# Mutating a nanobody against YabP

This site on sporulation protein YabP, from an Oscillospiraceae bacterium, posed a problem of mixed chemistry. Its strands and neighbouring loops placed valines among hydroxyl-bearing and charged side chains, so a binder had to cover nonpolar surface without stranding polar groups away from water.

Target sequence: MNIQSERQIHEIHVGMRKEMSITGVSEVISFDETSVSLKSLCGEMTIEGNDLKLGVLDIDKGVVTLSGRIDTIYYSTETTEEKRGFFSKLFR

Starting nanobody (VHH): QVQLVESGGGLVQVGGSLRLSCVVSGSVSNLLLIGWYRQAPGKRREMVADIFFNDRTNYAGSVKGRFTISRDNAKKTSYLQMNNVKPEDTGVYYCRLYYLGSYWGQGTQVTVSS

Here is the predicted structure of the unmutated complex.
């Protein structure tokens, strides 16, 4: 595979917890006023908050921006099957 | 309020050089992605080059090796250095900024003459 051409980079910038820009985005999975879920080069991530609005959405450039009150930013991590299975049995 | 003002367009001879500037004003804390597009009469607007805040650049194949995009974050300015220009480079050149929205300048005319 030829990988000498270009590299995309995944970065997040957050301003005053009310403005956010994200690069290296391959897909926006879902969006509403309280939650944005997307796929990035570094995994799936979720932004939670209030009054969230998408500004720029350009998948060809891998760019997403949003505004609103930003409360939580996290990436989904795969847990080991043992750990995930254990917690599922406890809480269900 | 975000404004983009292009300058530096004009008449240039085939094989010559020209430098375009795009000044961004207003409440902008970060030039996430700024780029140059062009539109010739009767054609669609096409990407020429862009540059991310981390200085990663992309170029249209038709200008690679001849044009160079750069930026100066302190001045909130992007530059497009156009070298070895060709007749097909004629058109209106627009800068575009991605910040919280997508913003366009009003354009500057570049005319390549023989």
């Amino acid at each position: 595979m030829n990988i000498q051409s270009e590299r995309q980079i995944h970065e997040i910038h957050v301003g005053m917890r009310k403005e956010m820009s994200i690069t290296g985005v391959s897909e926006v999975i879902s969006f509403d006023e309280t939650s944005v879920s997307l796929k990035s080069l570094c995994g799936e991530m979720t932004i939670e908050g209030n009054d969230l609005k998408l500004g720029v959405l350009d998948i060809d450039k891998g760019v997403v921006t949003l505004s609103g009150r930003i409360d939580t930013i996290y990436y989904s991590t795969e847990t080991t099957e043992e750990k995930r299975g254990f917690f599922s049995k406890l809480f269900r | 309020q975000v404004q983009l003002v292009e300058s530096g367009g004009g008449l240039v001879q085939v094989g010559g050089s020209l430098r375009l500037s795009c000044v961004v004003s207003g409440s902008v804390s970060n030039l996430l992605l700024i780029g140059w597009y062009r539109q010739a009469p009767g054609k669609r607007r096409e990407m020429v080059a862009d540059i991310f805040f981390n200085d990663r650049t992309n170029y249209a194949g038709s200008v690679k090796g001849r044009f160079t995009i750069s930026r100066d974050n302190a001045k909130k300015t992007s530059y497009l250095q156009m070298n070895n220009v060709k007749p097909e480079d004629t058109g209106v050149y627009y800068c575009r900024l991605y910040y919280l929205g997508s913003y366009w300048g009003q354009g500057t005319q570049v005319t390549v003459s023989s």

All structures and binding outcomes here were predicted by computation, not measured. Numbering runs sequentially along each chain, not by an antibody scheme. Each candidate was made from, and compared with, the best design so far.

## F52S

F52S replaced a phenylalanine in the binder's CDR2 loop that rested against target T23 and V63. Predicted binding was impaired, and F52 stayed. No reliable pose emerged, but serine was probably too small and polar to cover those methyl-bearing side chains.

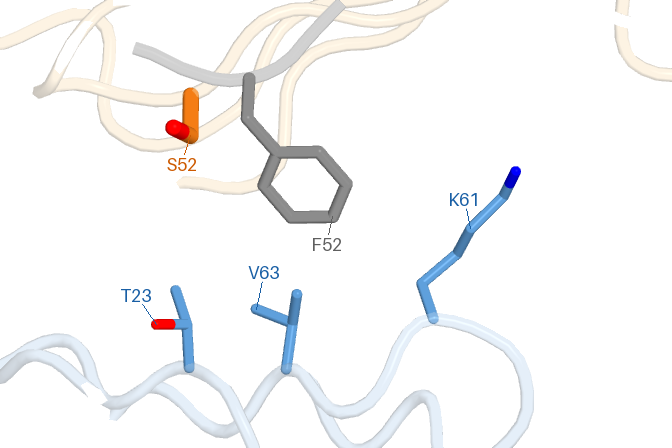
F52S beside target T23, K61 and V63, with the old side chain gray, the new one orange and target residues blue. Dashes in these pictures mark polar contacts in a single prediction; only those that persist from model to model count as bonds in the text.

## F53L

F53L exchanged the next CDR2 ring, which lay against target H13, for leucine. The variant's predicted affinity increased, and it became the best design so far. Leucine also met H13, suggesting that this contact needed no aromatic ring, although the contacts did not explain the gain.

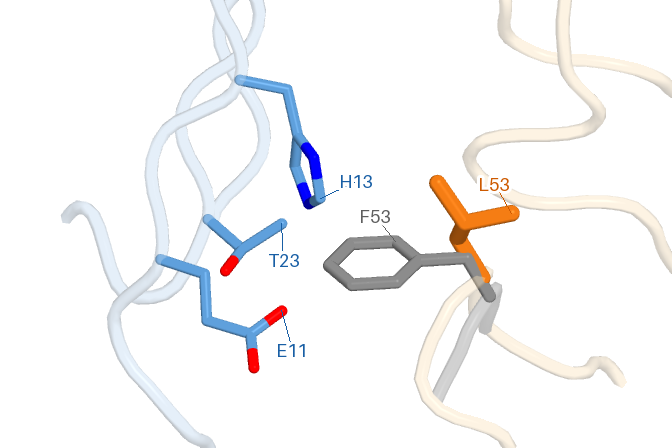
F53L with target E11, H13 and T23.

## D50Q

D50Q put a neutral amide in place of the CDR2 aspartate that formed a salt bridge with target K61. The computed call was far worse, so D50 stayed. The variant could not be placed with confidence; losing the charge that complemented the lysine was the likely cause.

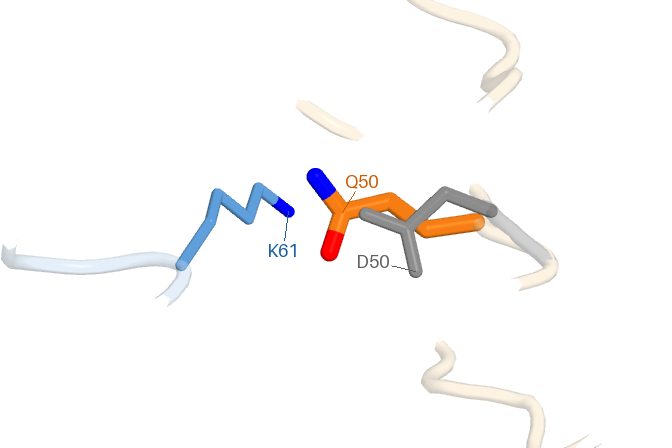
D50Q, laid onto the earlier design's pose, with target K61.

## S29K+Y99R

S29K+Y99R introduced positive charges near target E19, which binder S29 in CDR1 grazed and Y99 in CDR3 hydrogen-bonded. Modelled binding was severely impaired, and both mutations were dropped. There was no dependable pose. A nearby glutamate was apparently not enough to accommodate these long cations, though neither could be blamed alone.

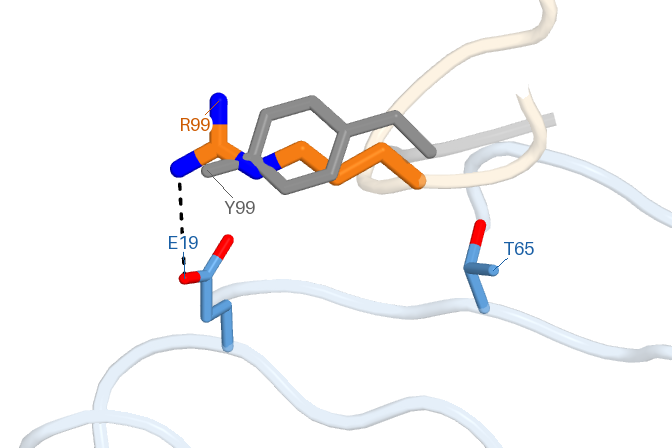
Y99R with target E19 and T65.

## N54R+Y98F

N54R+Y98F replaced the CDR2 asparagine that touched and hydrogen-bonded target E11, and removed a CDR3 tyrosine's hydroxyl. That tyrosine lay across target V56, D58 and V63 and hydrogen-bonded D58. Predicted affinity decreased sharply, and the pair was discarded. No convincing complex emerged. Losing either hydrogen bond could have mattered, as could the arginine's bulk.

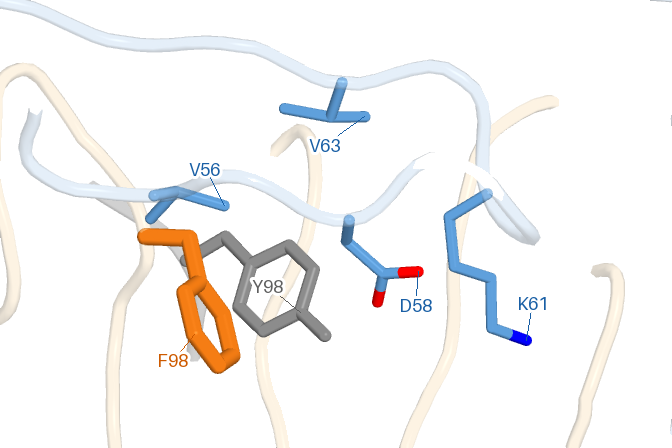
Y98F with target V56, D58, K61 and V63.

## S29N+G101Y

S29N+G101Y enlarged two lightly engaged binder residues: S29 near target E19, and G101, in CDR3, near target V56. The prediction came out better, and both were carried forward.

Binder N29 still only brushed E19, whereas Y101 settled against target G55. Elsewhere, binder T57 gained hydrogen bonding to target E6, partly through backbone. Glycine leaves a strand exposed to a flat ring, which may have helped, but the mutations were not tested separately.

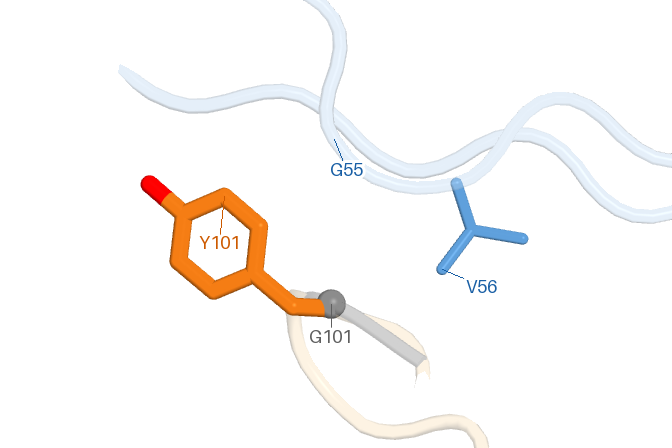
G101Y with target G55 and V56.

## N58S

N58S shortened a CDR2 asparagine that leaned on target S5 and hydrogen-bonded the backbone of E6. Binding was predicted to be impaired, so N58 was retained. Serine only skimmed target Q4 and S5, and binder T57 lost a hydrogen bond to E6. The longer amide probably helped hold this target loop in place.

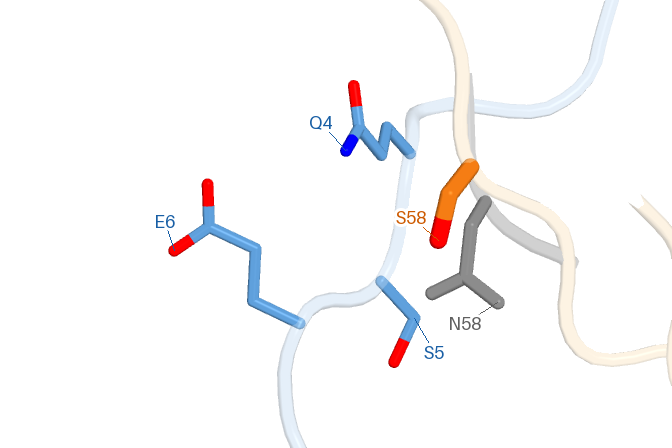
N58S with target Q4, S5 and E6.

## S102G

S102G removed a CDR3 side chain that scarcely reached target V56. Expected affinity was roughly maintained, and the mutation was not adopted. Glycine kept the marginal contact, suggesting that serine contributed little. Binder T57 again lost a hydrogen bond to target E6, so that loss alone seemed unlikely to explain the N58S result.

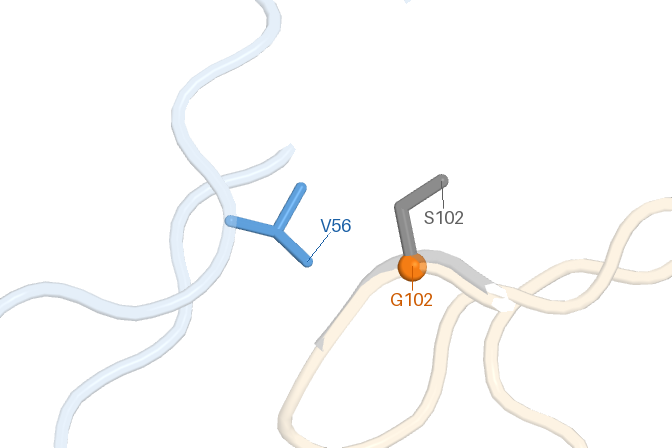
S102G with target V56.

## L100H

L100H changed a CDR3 leucine that lay against target E19 while its backbone hydrogen-bonded target T65 and the backbone of V56. The computed call was far worse, and L100 stayed. No trustworthy pose was found. A rigid, polar imidazole may have fitted poorly enough to disturb the backbone pairing.

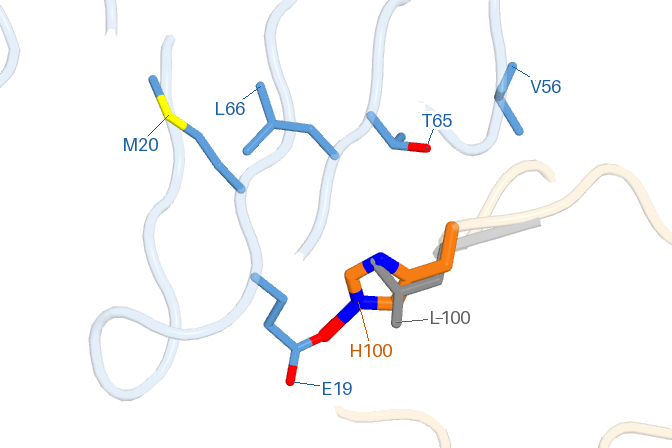
L100H with target E19, M20, V56, T65 and L66.

## Y98R

Y98R substituted arginine for the binder tyrosine that covered target V56, D58 and V63 and hydrogen-bonded D58. Predicted binding was greatly impaired, and the candidate was set aside. Its placement was uncertain. Arginine could in principle pair with aspartate, but it probably made a poor substitute for a ring against the valines.

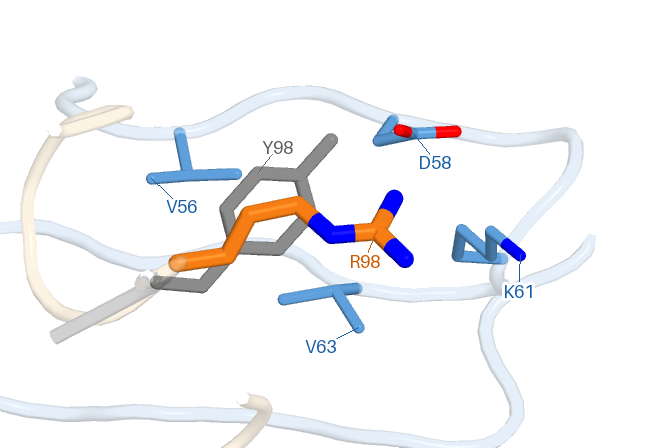
Y98R, laid onto the earlier design's pose, with target V56, D58, K61 and V63.

## N29P+Y101A

N29P+Y101A put proline in CDR1, where asparagine brushed target E19, and removed the CDR3 ring resting on target G55. Modelled affinity decreased steeply, and neither mutation was kept. Without a reliable pose the cause stayed open: proline may have distorted its loop, alanine may have uncovered G55, or both.

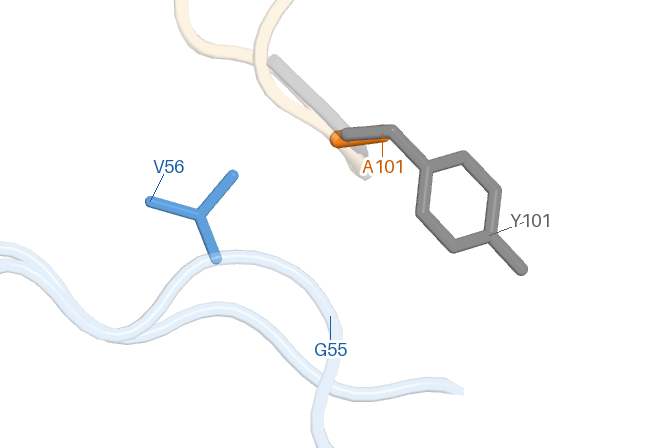
Y101A with target G55 and V56.

## L33T

L33T replaced the CDR1 leucine that lay against target K61. The prediction was far worse, and L33 remained. No binding mode could be assigned with confidence. Lysine has a long hydrocarbon stem, which the shorter, more polar threonine probably covered less well.

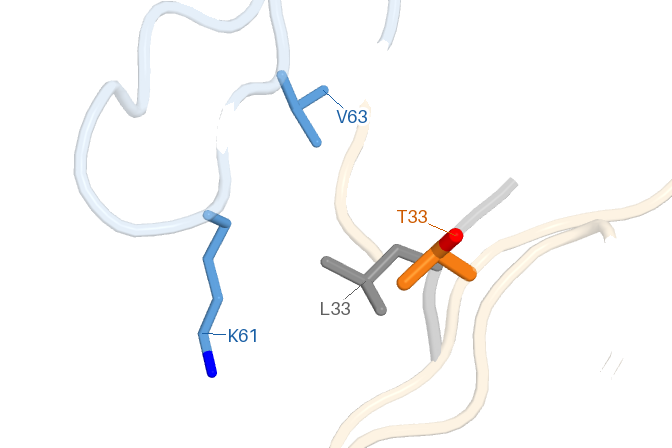
L33T, laid onto the earlier design's pose, with target K61 and V63.

## N54D+L100N

N54D+L100N altered the binder asparagine hydrogen-bonded to target E11 and the leucine that met target E19 and bonded through its backbone to V56 and T65. Computed binding was heavily impaired, and both were rejected. The pose was unresolved. Aspartate may have repelled E11, and asparagine, like histidine, may have been too polar at position 100, but the effects could not be separated.

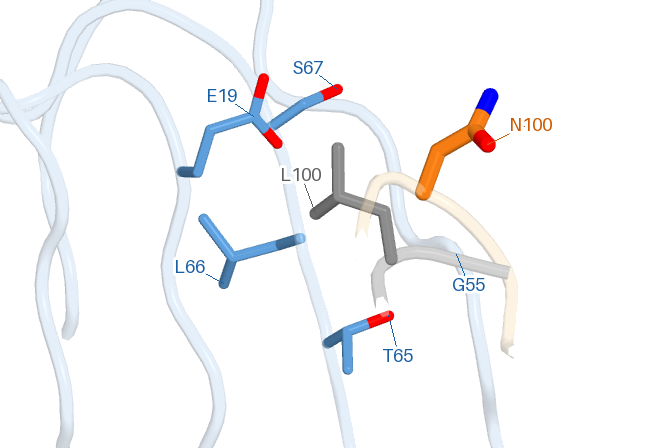
L100N with target E19, G55, T65, L66 and S67.

## Y98E

Y98E placed an acid where the binder's tyrosine spanned target V56, D58 and V63 and hydrogen-bonded D58. Predicted affinity decreased greatly, so tyrosine stayed.

Glutamate still touched V56 and D58, but it lost V63 and the hydrogen bond and brought negative charge close to D58. Binder R96 gained a salt bridge with D58, while T57 lost a hydrogen bond to target E6. Repulsion probably contributed, although the setback with both charges suggested a need for tyrosine itself.

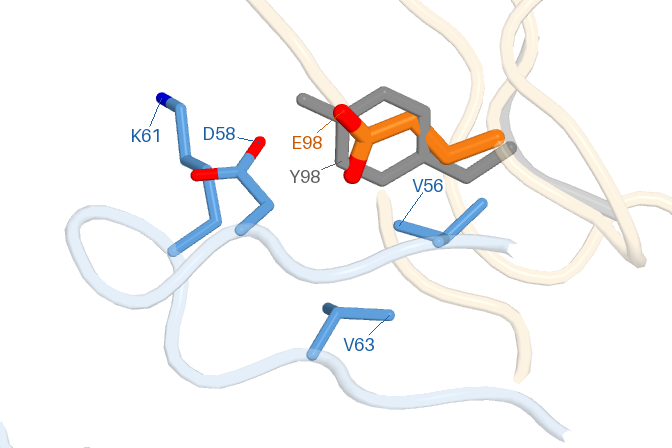
Y98E with target V56, D58, K61 and V63.

## Y99S

Y99S trimmed the CDR3 tyrosine that hydrogen-bonded target E19. The computed call was far better, making this the best design so far.

Serine only grazed target V56 and T65, but other contacts shifted. Binder N29 now hydrogen-bonded E19, L32 reached target V63, and R56 met target I9 while giving up its hydrogen bond to the backbone of target R7. Removing bulk may have let the nanobody seat more closely, a reading consistent with the poor result of the pair containing the large R99.

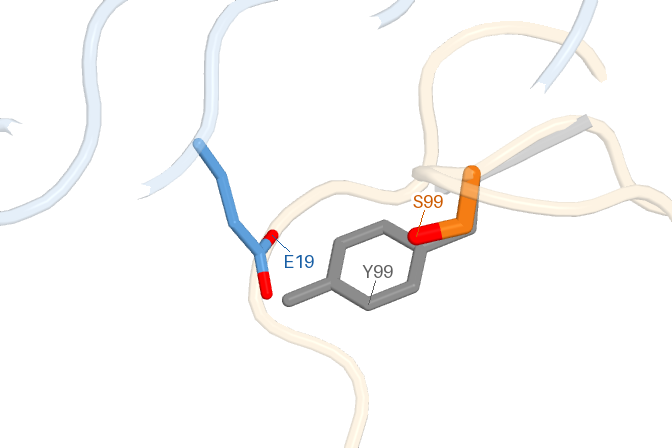
Y99S with target E19.

## R56K+S102F

R56K+S102F changed the CDR2 arginine lying against target E6 and I9, and the CDR3 serine at the edge of target V56. Predicted binding was impaired, and neither was adopted.

Binder F102 pressed against V56, and N54 gained packing against target E11. K56, however, lay against target R7, bringing like charges together. That repulsion and the lost arginine contacts may have outweighed the added packing, though neither mutation was isolated.

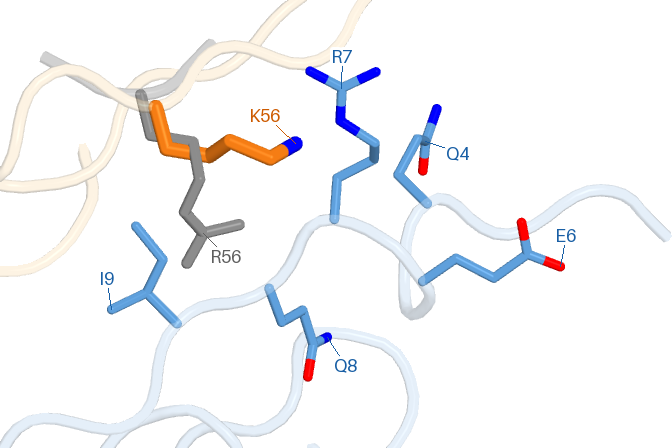
R56K with target Q4, E6, R7, Q8 and I9.

## S29N+F53L+Y99S+G101Y

The best design overall was the Y99S candidate, which carried S29N+F53L+Y99S+G101Y. It was predicted to bind far better than the starting nanobody, and its interface was modelled with confidence.

Final sequence: QVQLVESGGGLVQVGGSLRLSCVVSGSVNNLLLIGWYRQAPGKRREMVADIFLNDRTNYAGSVKGRFTISRDNAKKTSYLQMNNVKPEDTGVYYCRLYSLYSYWGQGTQVTVSS

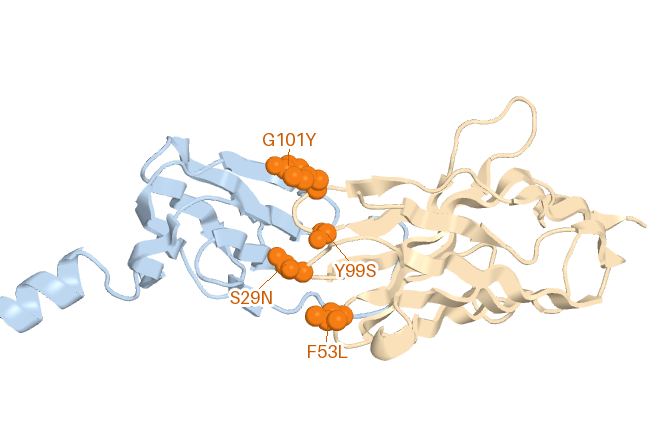
The whole final complex, with the target pale blue, the binder pale orange and side chains that differ from the start as orange spheres.

## What YabP wanted from a binder

In CDR3, the predictions favored tyrosine at binder position 98, covering target V56 and hydrogen-bonding D58, followed by a small serine at 99. Leucine was preferred at 100, where it finally lay against target E19, T65, L66 and S67 with its backbone paired to V56. Tyrosine at 101, over target G55, and asparagine at CDR1 position 29, beside E19, were supported only as a pair.

Elsewhere, they favored meeting target K61 with both an acid at binder position 50 and a leucine at 33, and covering target T23 and V63 with phenylalanine at 52. Leucine was preferred to phenylalanine at 53, and asparagine to serine at 58. Support for binder N54 and R56 was less direct, since each changed only alongside another residue.

The predictions argued against charge at binder position 98, histidine at 100, neutralizing D50 and small polar residues at 33 or 52. More tentatively, they disfavored bulk at 99 and like charges beside target R7 or E11.